The target is the GYD domain-containing protein from Archaea, possibly one domain of it: MLFVSQLRVMPGQLDEATRLFKRPRLPNNVMVHEFFALFGKPDAIVIFEAPDASTAADFVTQFSHVAETITSLALPIEELKWTSPA
The starting binder is a nanobody, numbered sequentially along the chain: QVQLVEYGGGSVQAGGYLRLSCVASGSNFISYIMGWYRQAPGKERELVASINSNAFINYADSVKGRFTISRDNAKNTVYLQMNSLKPEDTAVYYCAAREKFSTKRDYWGQGTQVTVSS

Computed backbone of the complex, before any changes:
């Protein structure tokens, strides 16, 4: 499953957040696709794979002391299958 | 499209070491998350280690501290250094490439046998 997390660094936490974003812990079966710093809001985004929501949460909650996080399940738009309403 | 060839498999005694390499041919090596998987007889294929182009690395718990994944983007090659080998590490090891931002686009090598005898 592919996830996108938006990270908004808390006031005063920029140095610690930067160190953590460059060297996060990856739980088993988490693969980071990209990790971007942004020059706006949110301050960073990470695009990663995890097998389930529990594993995704384990990955993201390591950032909770330095950043507010919003995590969404994602599909590349070409993988979205259009179906008729039932 | 990428083609993957694994090298360095073989037989060793427990406590030994092996170094696997996987050479990728085709375009865009840096756009792939590279990984090593293994499959023992009667078991499902499992992730051993993965590394993206920015050196974000994942290891299976069973190999942490014993195995090291690395990549050389100039040589289109990914490596697995396997130290302190155990009989339970016996499996066919597969190199894999996952296309970034895809949930379905994997490319696989043919596999290389690793046998660890007690």
């Amino acid at each position: 499953m592919l996830f996108v997390s938006q990270l908004r660094v808390m006031p005063g936490q920029l140095d610690e957040a930067t160190r953590l974003f460059k060297r996060p812990r990856l739980p088993n079966n988490v693969m980071v696709h990209e990790f971007f710093a942004l020059f706006g809001k949110p301050d960073a985004i990470v695009i990663f794979e995890a097998p389930d929501a529990s594993t995704a949460a384990d990955f993201v909650t390591q950032f909770s002391h330095v950043a507010e996080t919003i995590t969404s399940l994602a599909l590349p738009i070409e993988e979205l299958k259009w179906t008729s309403p039932a | 499209q990428v083609q993957l060839v694994e090298y360095g498999g073989g037989s060793v005694q427990a406590g030994g070491y092996l170094r696997l390499s996987c050479v990728a041919s085709g375009s865009n090596f840096i756009s792939y998350i590279m990984g090593w998987y293994r499959q023992a007889p009667g078991k499902e294929r499992e992730l051993v280690a993965s590394i993206n182009s920015n050196a974000f690395i994942n290891y299976a718990d069973s190999v942490k501290g014993r195995f090291t994944i690395s990549r050389d983007n100039a040589k289109n090659t990914v490596y697995l250094q396997m130290n302190s080998l155990k009989p339970e590490d016996t499996a066919v090891y597969y190199c894999a490439a996952r296309e970034k931002f895809s949930t379905k686009r994997d490319y696989w090598g043919q596999g290389t046998q690793v046998t660890v005898s007690s």
The structures and outcomes below are all computed, not measured: each mutation's effect is inferred from how a structure prediction model rates the interface.

### Trial 1: K100->Q and T103->K

Both mutations fall in the binder's CDR3. In the template, K100 packs on the target's E34 and forms a salt bridge with it. T103 hydrogen-bonds to the target's E79 through both its backbone and its side chain.

The variant brings a large predicted loss, so the template stays. The model finds no reliable placement for it, leaving no new contacts to read. Glutamine is uncharged and cannot keep the salt bridge with E34, which may contribute, but the pair does not show which mutation matters more.

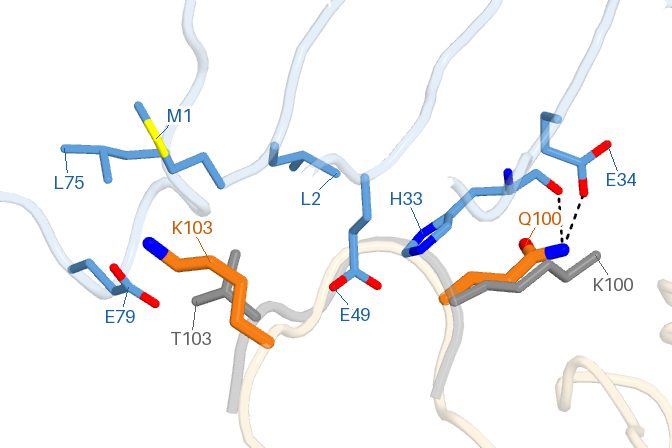
K100->Q and T103->K, with the old side chains in gray, the new ones in orange and target residues, including E34, E49 and E79, in blue. In every panel, a dashed line is a polar contact in that particular model; the description keeps to bonds found in a majority of the models.

### Trial 2: I57->P

I57 sits in CDR2 and makes only slight contact with the target's L26.

Predicted binding is reduced, and the template is kept. The variant has no dependable modelled pose. So slight a contact explains little; proline's rigid backbone may disturb the loop that holds more important neighbors.

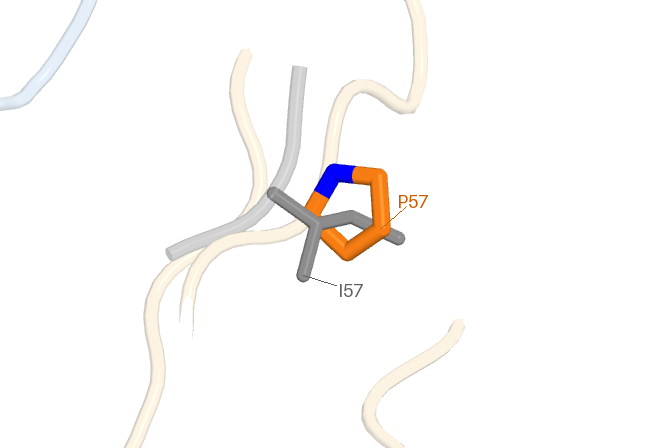
I57->P, with the variant laid onto the earlier design's pose and no target residue close enough to be drawn.

### Trial 3: F56->K and S102->T

F56, in CDR2, packs on P24, V32 and F35 of the target. S102, in CDR3, lightly touches H33, E49, P76 and E79.

This pair is predicted to be harmful, and the template does not change. Again the model cannot place the binder with confidence. Lysine puts a positive charge where the phenylalanine meets mostly nonpolar residues, a plausible cause, though S102->T may also contribute.

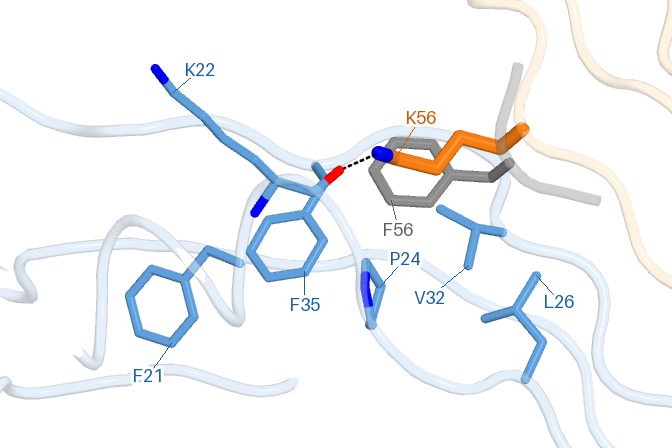
F56->K, near target residues P24, L26, V32 and F35.

### Trial 4: F56->E and T103->K

The same F56 now becomes acidic, while T103, with its two hydrogen bonds to the target's E79, becomes lysine.

Predicted binding is much weaker, and the template stands. There is no trustworthy pose to inspect. A negative charge may suit the nonpolar surroundings of position 56 poorly. T103->K also appears in trial 1, but neither trial isolates it.

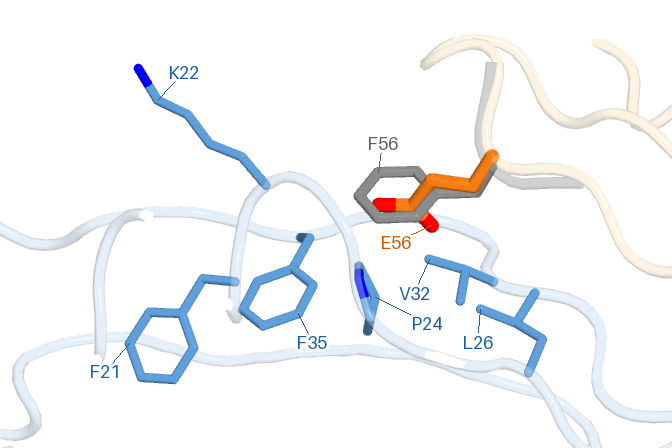
F56->E, with the variant laid onto the earlier design's pose, near target residues P24, L26, V32 and F35.

### Trial 5: N52->Y and F101->M

N52, in CDR2, hydrogen-bonds through its side chain to the backbone of the target's V32. F101, in CDR3, packs on H33, E34 and I47, and its own backbone hydrogen-bonds to H33.

The result is a predicted loss, so the template remains. The new side chains have no confidently modelled positions. Methionine is nonpolar but lacks phenylalanine's aromatic ring, and tyrosine is much bulkier than asparagine; either change could be responsible.

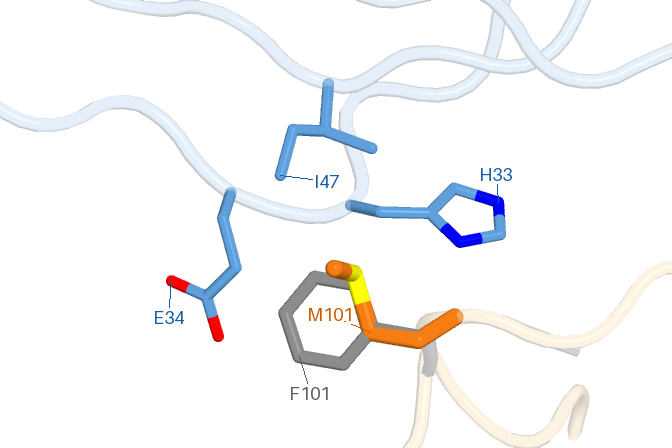
F101->M, near target residues H33, E34 and I47.

### Trial 6: N52->L and F56->Y

Here N52 trades its hydrogen bond to V32's backbone for a nonpolar side chain, and F56 gains a hydroxyl group while staying aromatic.

Predicted binding is essentially unchanged, and the template is not replaced. L52 packs on the target's V32 and H33. Y56 keeps the packing on P24, V32 and F35 and adds a side-chain hydrogen bond to the backbone of F21. Elsewhere, the binder's N54 loses its hydrogen bond to E34. These gains and losses may roughly cancel.

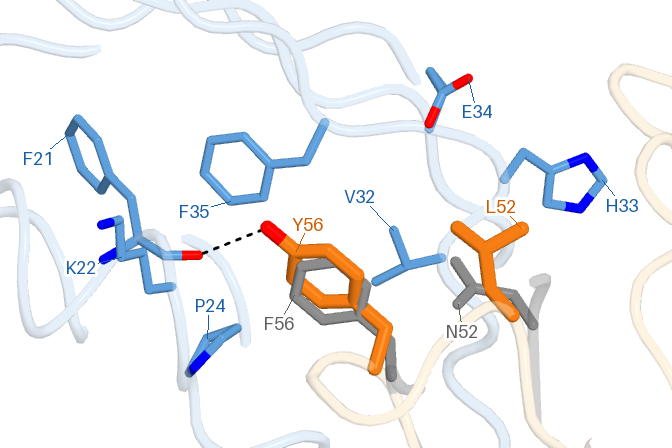
N52->L and F56->Y, near target residues including F21, P24, V32, H33 and F35.

### Trial 7: I33->L and T103->Q

I33, in CDR1, packs on the target's M31 and H33. T103 again starts with its hydrogen bonds to E79.

Predicted binding is weaker, and the template is retained. The model offers no firm pose. Leucine and isoleucine are alike in size and polarity, and glutamine can still hydrogen-bond, so simple chemistry does not explain the loss.

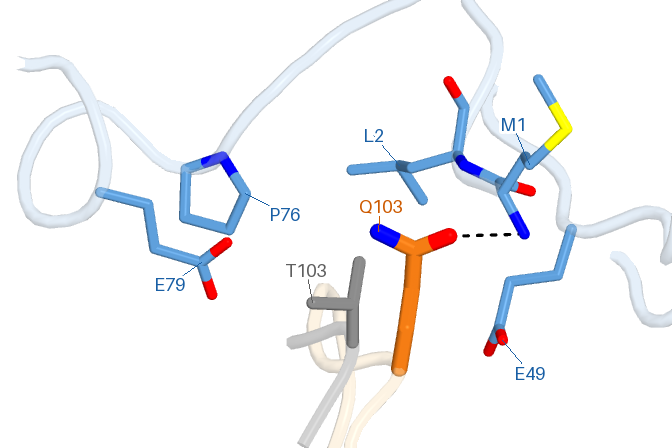
T103->Q, near target residues M1, L2, E49, P76 and E79.

### Trial 8: S50->R

S50, in CDR2, packs on the target's M31 and makes no hydrogen bond to the target.

Predicted binding is improved, and this variant becomes the template. R50 still packs on M31 and now hydrogen-bonds through its side chain to the backbones of N28 and V30. The binder's L47 gains packing on N28, and R98 gains packing on M31. There are costs: N54 loses its hydrogen bond to E34, and D61 its side-chain bond to N28. Arginine's length and hydrogen-bonding capacity probably help it reach beyond serine's range.

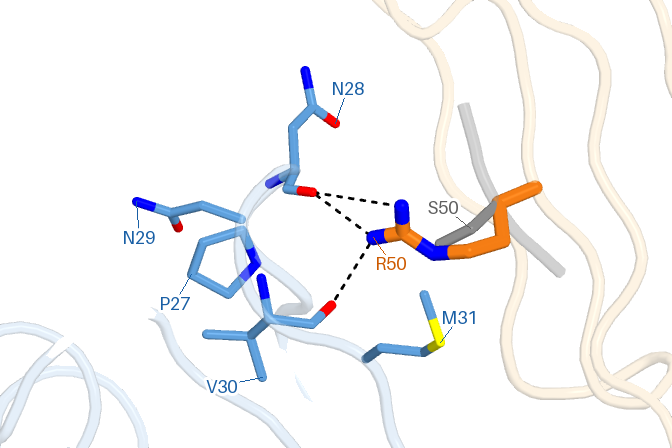
S50->R, near target residues P27, N28, N29, V30 and M31.

### Trial 9: E99->D

Now working from the template with R50, this mutation shortens E99 in CDR3 but keeps its negative charge. E99 only grazes the target's H33.

The mutation is predicted to be harmful, and the template is unchanged. D99 touches H33 just as lightly, while the binder's K100 gains packing on H33 and E34. The contacts therefore do not account for the loss.

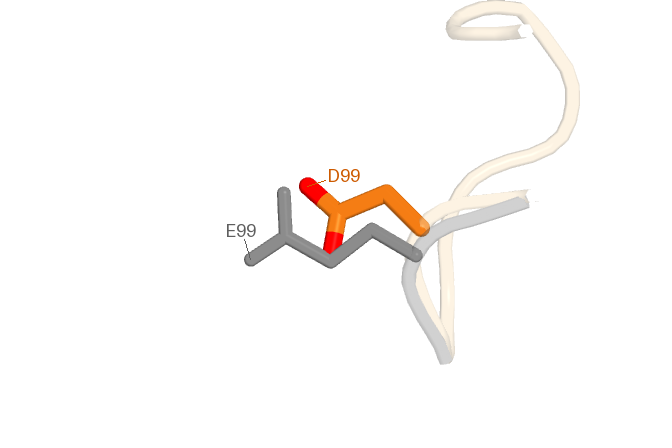
E99->D, with no target residue close enough to be drawn.

### Trial 10: F56->G

In the current template, F56 packs on P24, L26, V32 and F35. Glycine removes the whole side chain, and this time the position is tested alone.

Perhaps surprisingly, predicted binding holds level; the template is kept. G56 makes only slight contact with L26. Nearby, the binder's N54 regains a hydrogen bond to E34 and A55 packs on V32, which may compensate for the lost aromatic packing.

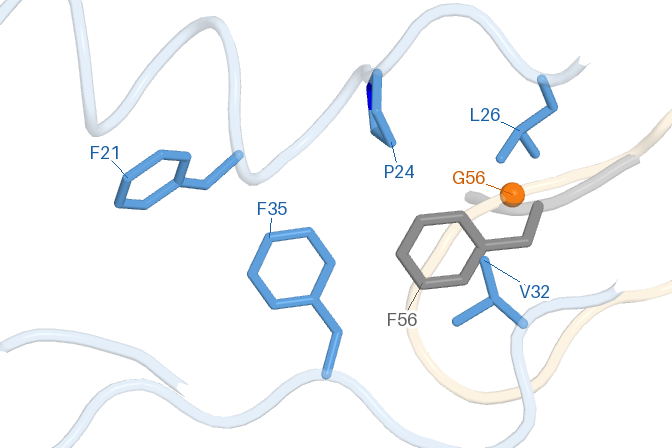
F56->G, near target residues F21, P24, L26, V32 and F35.

### Trial 11: N54->Q and T103->V

In the present template, N54 has no steady contact with the target, and T103 only brushes L2, E49 and E79.

The variant shows a predicted gain and becomes the new template. Q54 packs on E34 and F35, and its side chain hydrogen-bonds to E34 and to F35's backbone. V103 packs on L2 and E49. The binder's S53 also gains a hydrogen bond to E34, while L47 loses its packing on N28. Glutamine's extra length and valine's nonpolar surface are plausible contributors, but their shares cannot be separated.

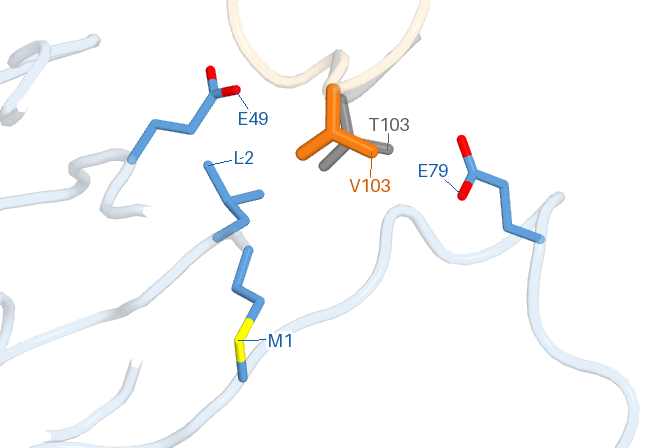
T103->V, near target residues M1, L2, E49 and E79.

### Trial 12: Y59->L and S102->Y

Y59, in CDR2, lightly touches the target's N28. S102 makes similarly slight contact with H33 and E49.

Predicted binding is stronger again, and the template moves forward with both mutations. Y102 packs on P76, E78 and E79 and hydrogen-bonds to E78 through its side chain. The backbone of L59 hydrogen-bonds to N28, and the binder's V103 adds packing on M1. Tyrosine's large aromatic side chain likely makes fuller use of this edge, though Y59->L may share the credit.

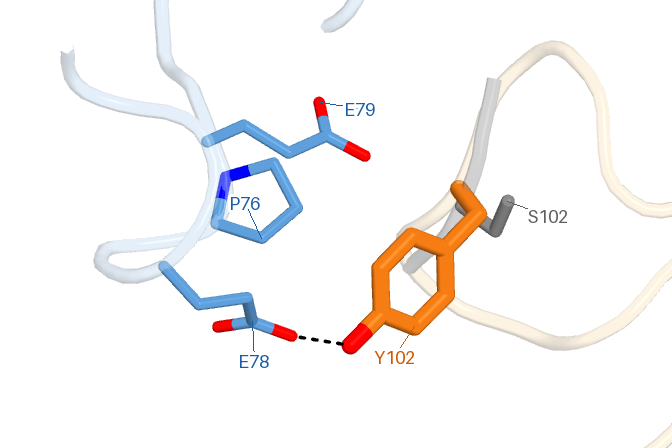
S102->Y, near target residues P76, E78 and E79.

### Trial 13: E99->S and Y102->N

E99 still has only a slight contact with H33. Y102 has the packing on P76, E78 and E79 and the hydrogen bond to E78 described above.

The predicted loss is large, and the template stays. S99 has no steady target contact, and N102 barely reaches E79. The binder's S53 and Q54 lose their hydrogen bonds to E34, and F101 loses its backbone bond to H33. Asparagine lacks tyrosine's ring, which may explain the lost packing, but E99->S could also do harm.

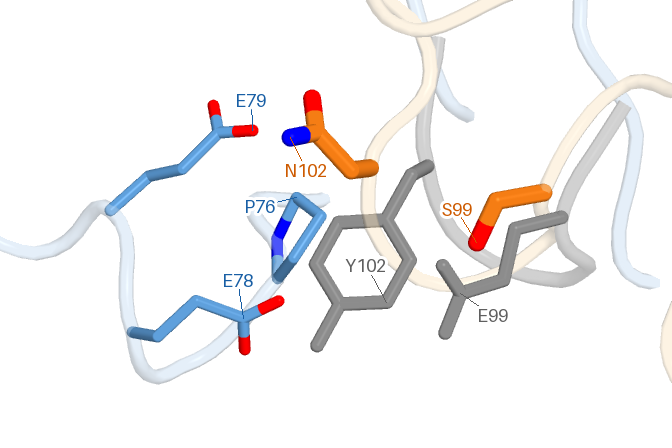
E99->S and Y102->N, near target residues P76, E78 and E79.

### Trial 14: N52->R and Y102->G

N52 holds its side-chain hydrogen bond to V32's backbone, and Y102 its contacts with P76, E78 and E79.

Predicted binding falls sharply, so the template is kept. No pose is reliable enough to show new contacts. Glycine has no side chain with which to replace tyrosine's packing, a likely factor, while the effect of the larger, charged arginine remains unresolved.

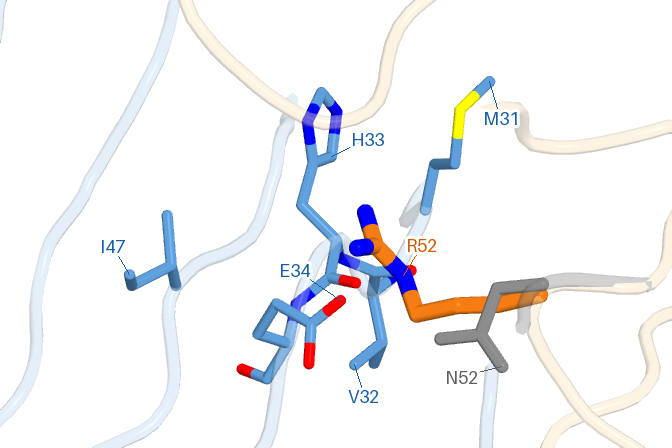
N52->R, with the variant laid onto the earlier design's pose, near target residues M31, V32, H33, E34 and I47.

### Trial 15: I30->T

I30, in CDR1, has no steady contact with the target.

The mutation is predicted to be harmless, neither helping nor hurting, and the template is not replaced. T30 has no steady contact either, which fits the flat result.

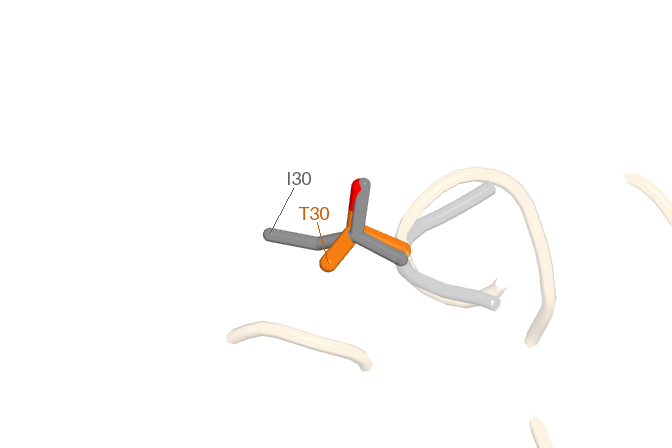
I30->T, with no target residue close enough to be drawn.

### Trial 16: N52->T and F56->S

N52 hydrogen-bonds to V32's backbone, and F56 packs on P24, L26, V32 and F35. Both become smaller side chains.

Predicted binding is strongly reduced, and the template stands. T52 and S56 only graze V32 and L26, respectively. The binder's S53 loses its hydrogen bond to E34, and L59 its backbone bond to N28. Smaller side chains may leave too little contact here, although F56->G alone is tolerated in an earlier template.

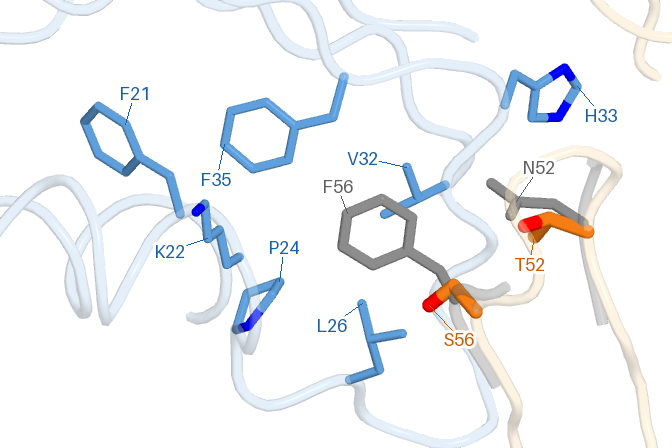
N52->T and F56->S, near target residues including P24, L26, V32, H33 and F35.

### The final design and its lessons

The best design is the variant from trial 12, carrying S50->R, N54->Q, Y59->L, S102->Y and V at position 103. Its predicted binding is far stronger than the start's: QVQLVEYGGGSVQAGGYLRLSCVASGSNFISYIMGWYRQAPGKERELVARINSQAFINLADSVKGRFTISRDNAKNTVYLQMNSLKPEDTAVYYCAAREKFYVKRDYWGQGTQVTVSS

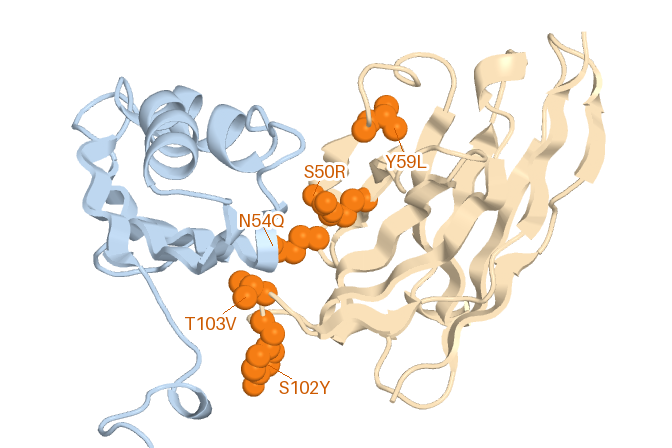
The whole final complex, with the target in pale blue, the binder in pale orange and the side chains that differ from the start as orange spheres.

For this target, the predictions favor a long, hydrogen-bonding side chain at binder position 50, where arginine reaches the backbone around N28. This is the clearest lesson, because S50->R is tested alone.

At position 54, glutamine suits E34 and F35; at 103, nonpolar valine suits M1, L2 and E49. These two arrive together, so their separate value is uncertain. Position 102 appears to want a large aromatic side chain against P76, E78 and E79: tyrosine arrives in an improved pair, and both variants that remove it lose heavily, though always with a partner mutation.

In the final model, K100 and R98 meet the acidic E34 and E49, so positive charge looks sensible there. F101 and I33 supply nonpolar packing around H33. Their replacements are tested only in pairs, and R98 is never changed.

Position 52 is less settled. Asparagine bonds to V32's backbone, leucine is tolerated alongside F56->Y, and tyrosine, arginine and threonine all occur in weaker pairs. At 56, aromatic side chains fit and glycine is tolerated, but the pairs containing lysine, glutamate or serine fare poorly.

The predictions also advise against proline at 57 and against shortening E99 to aspartate, even though neither original residue touches much of the target. Few contacts do not guarantee freedom to mutate, although I30->T does appear harmless.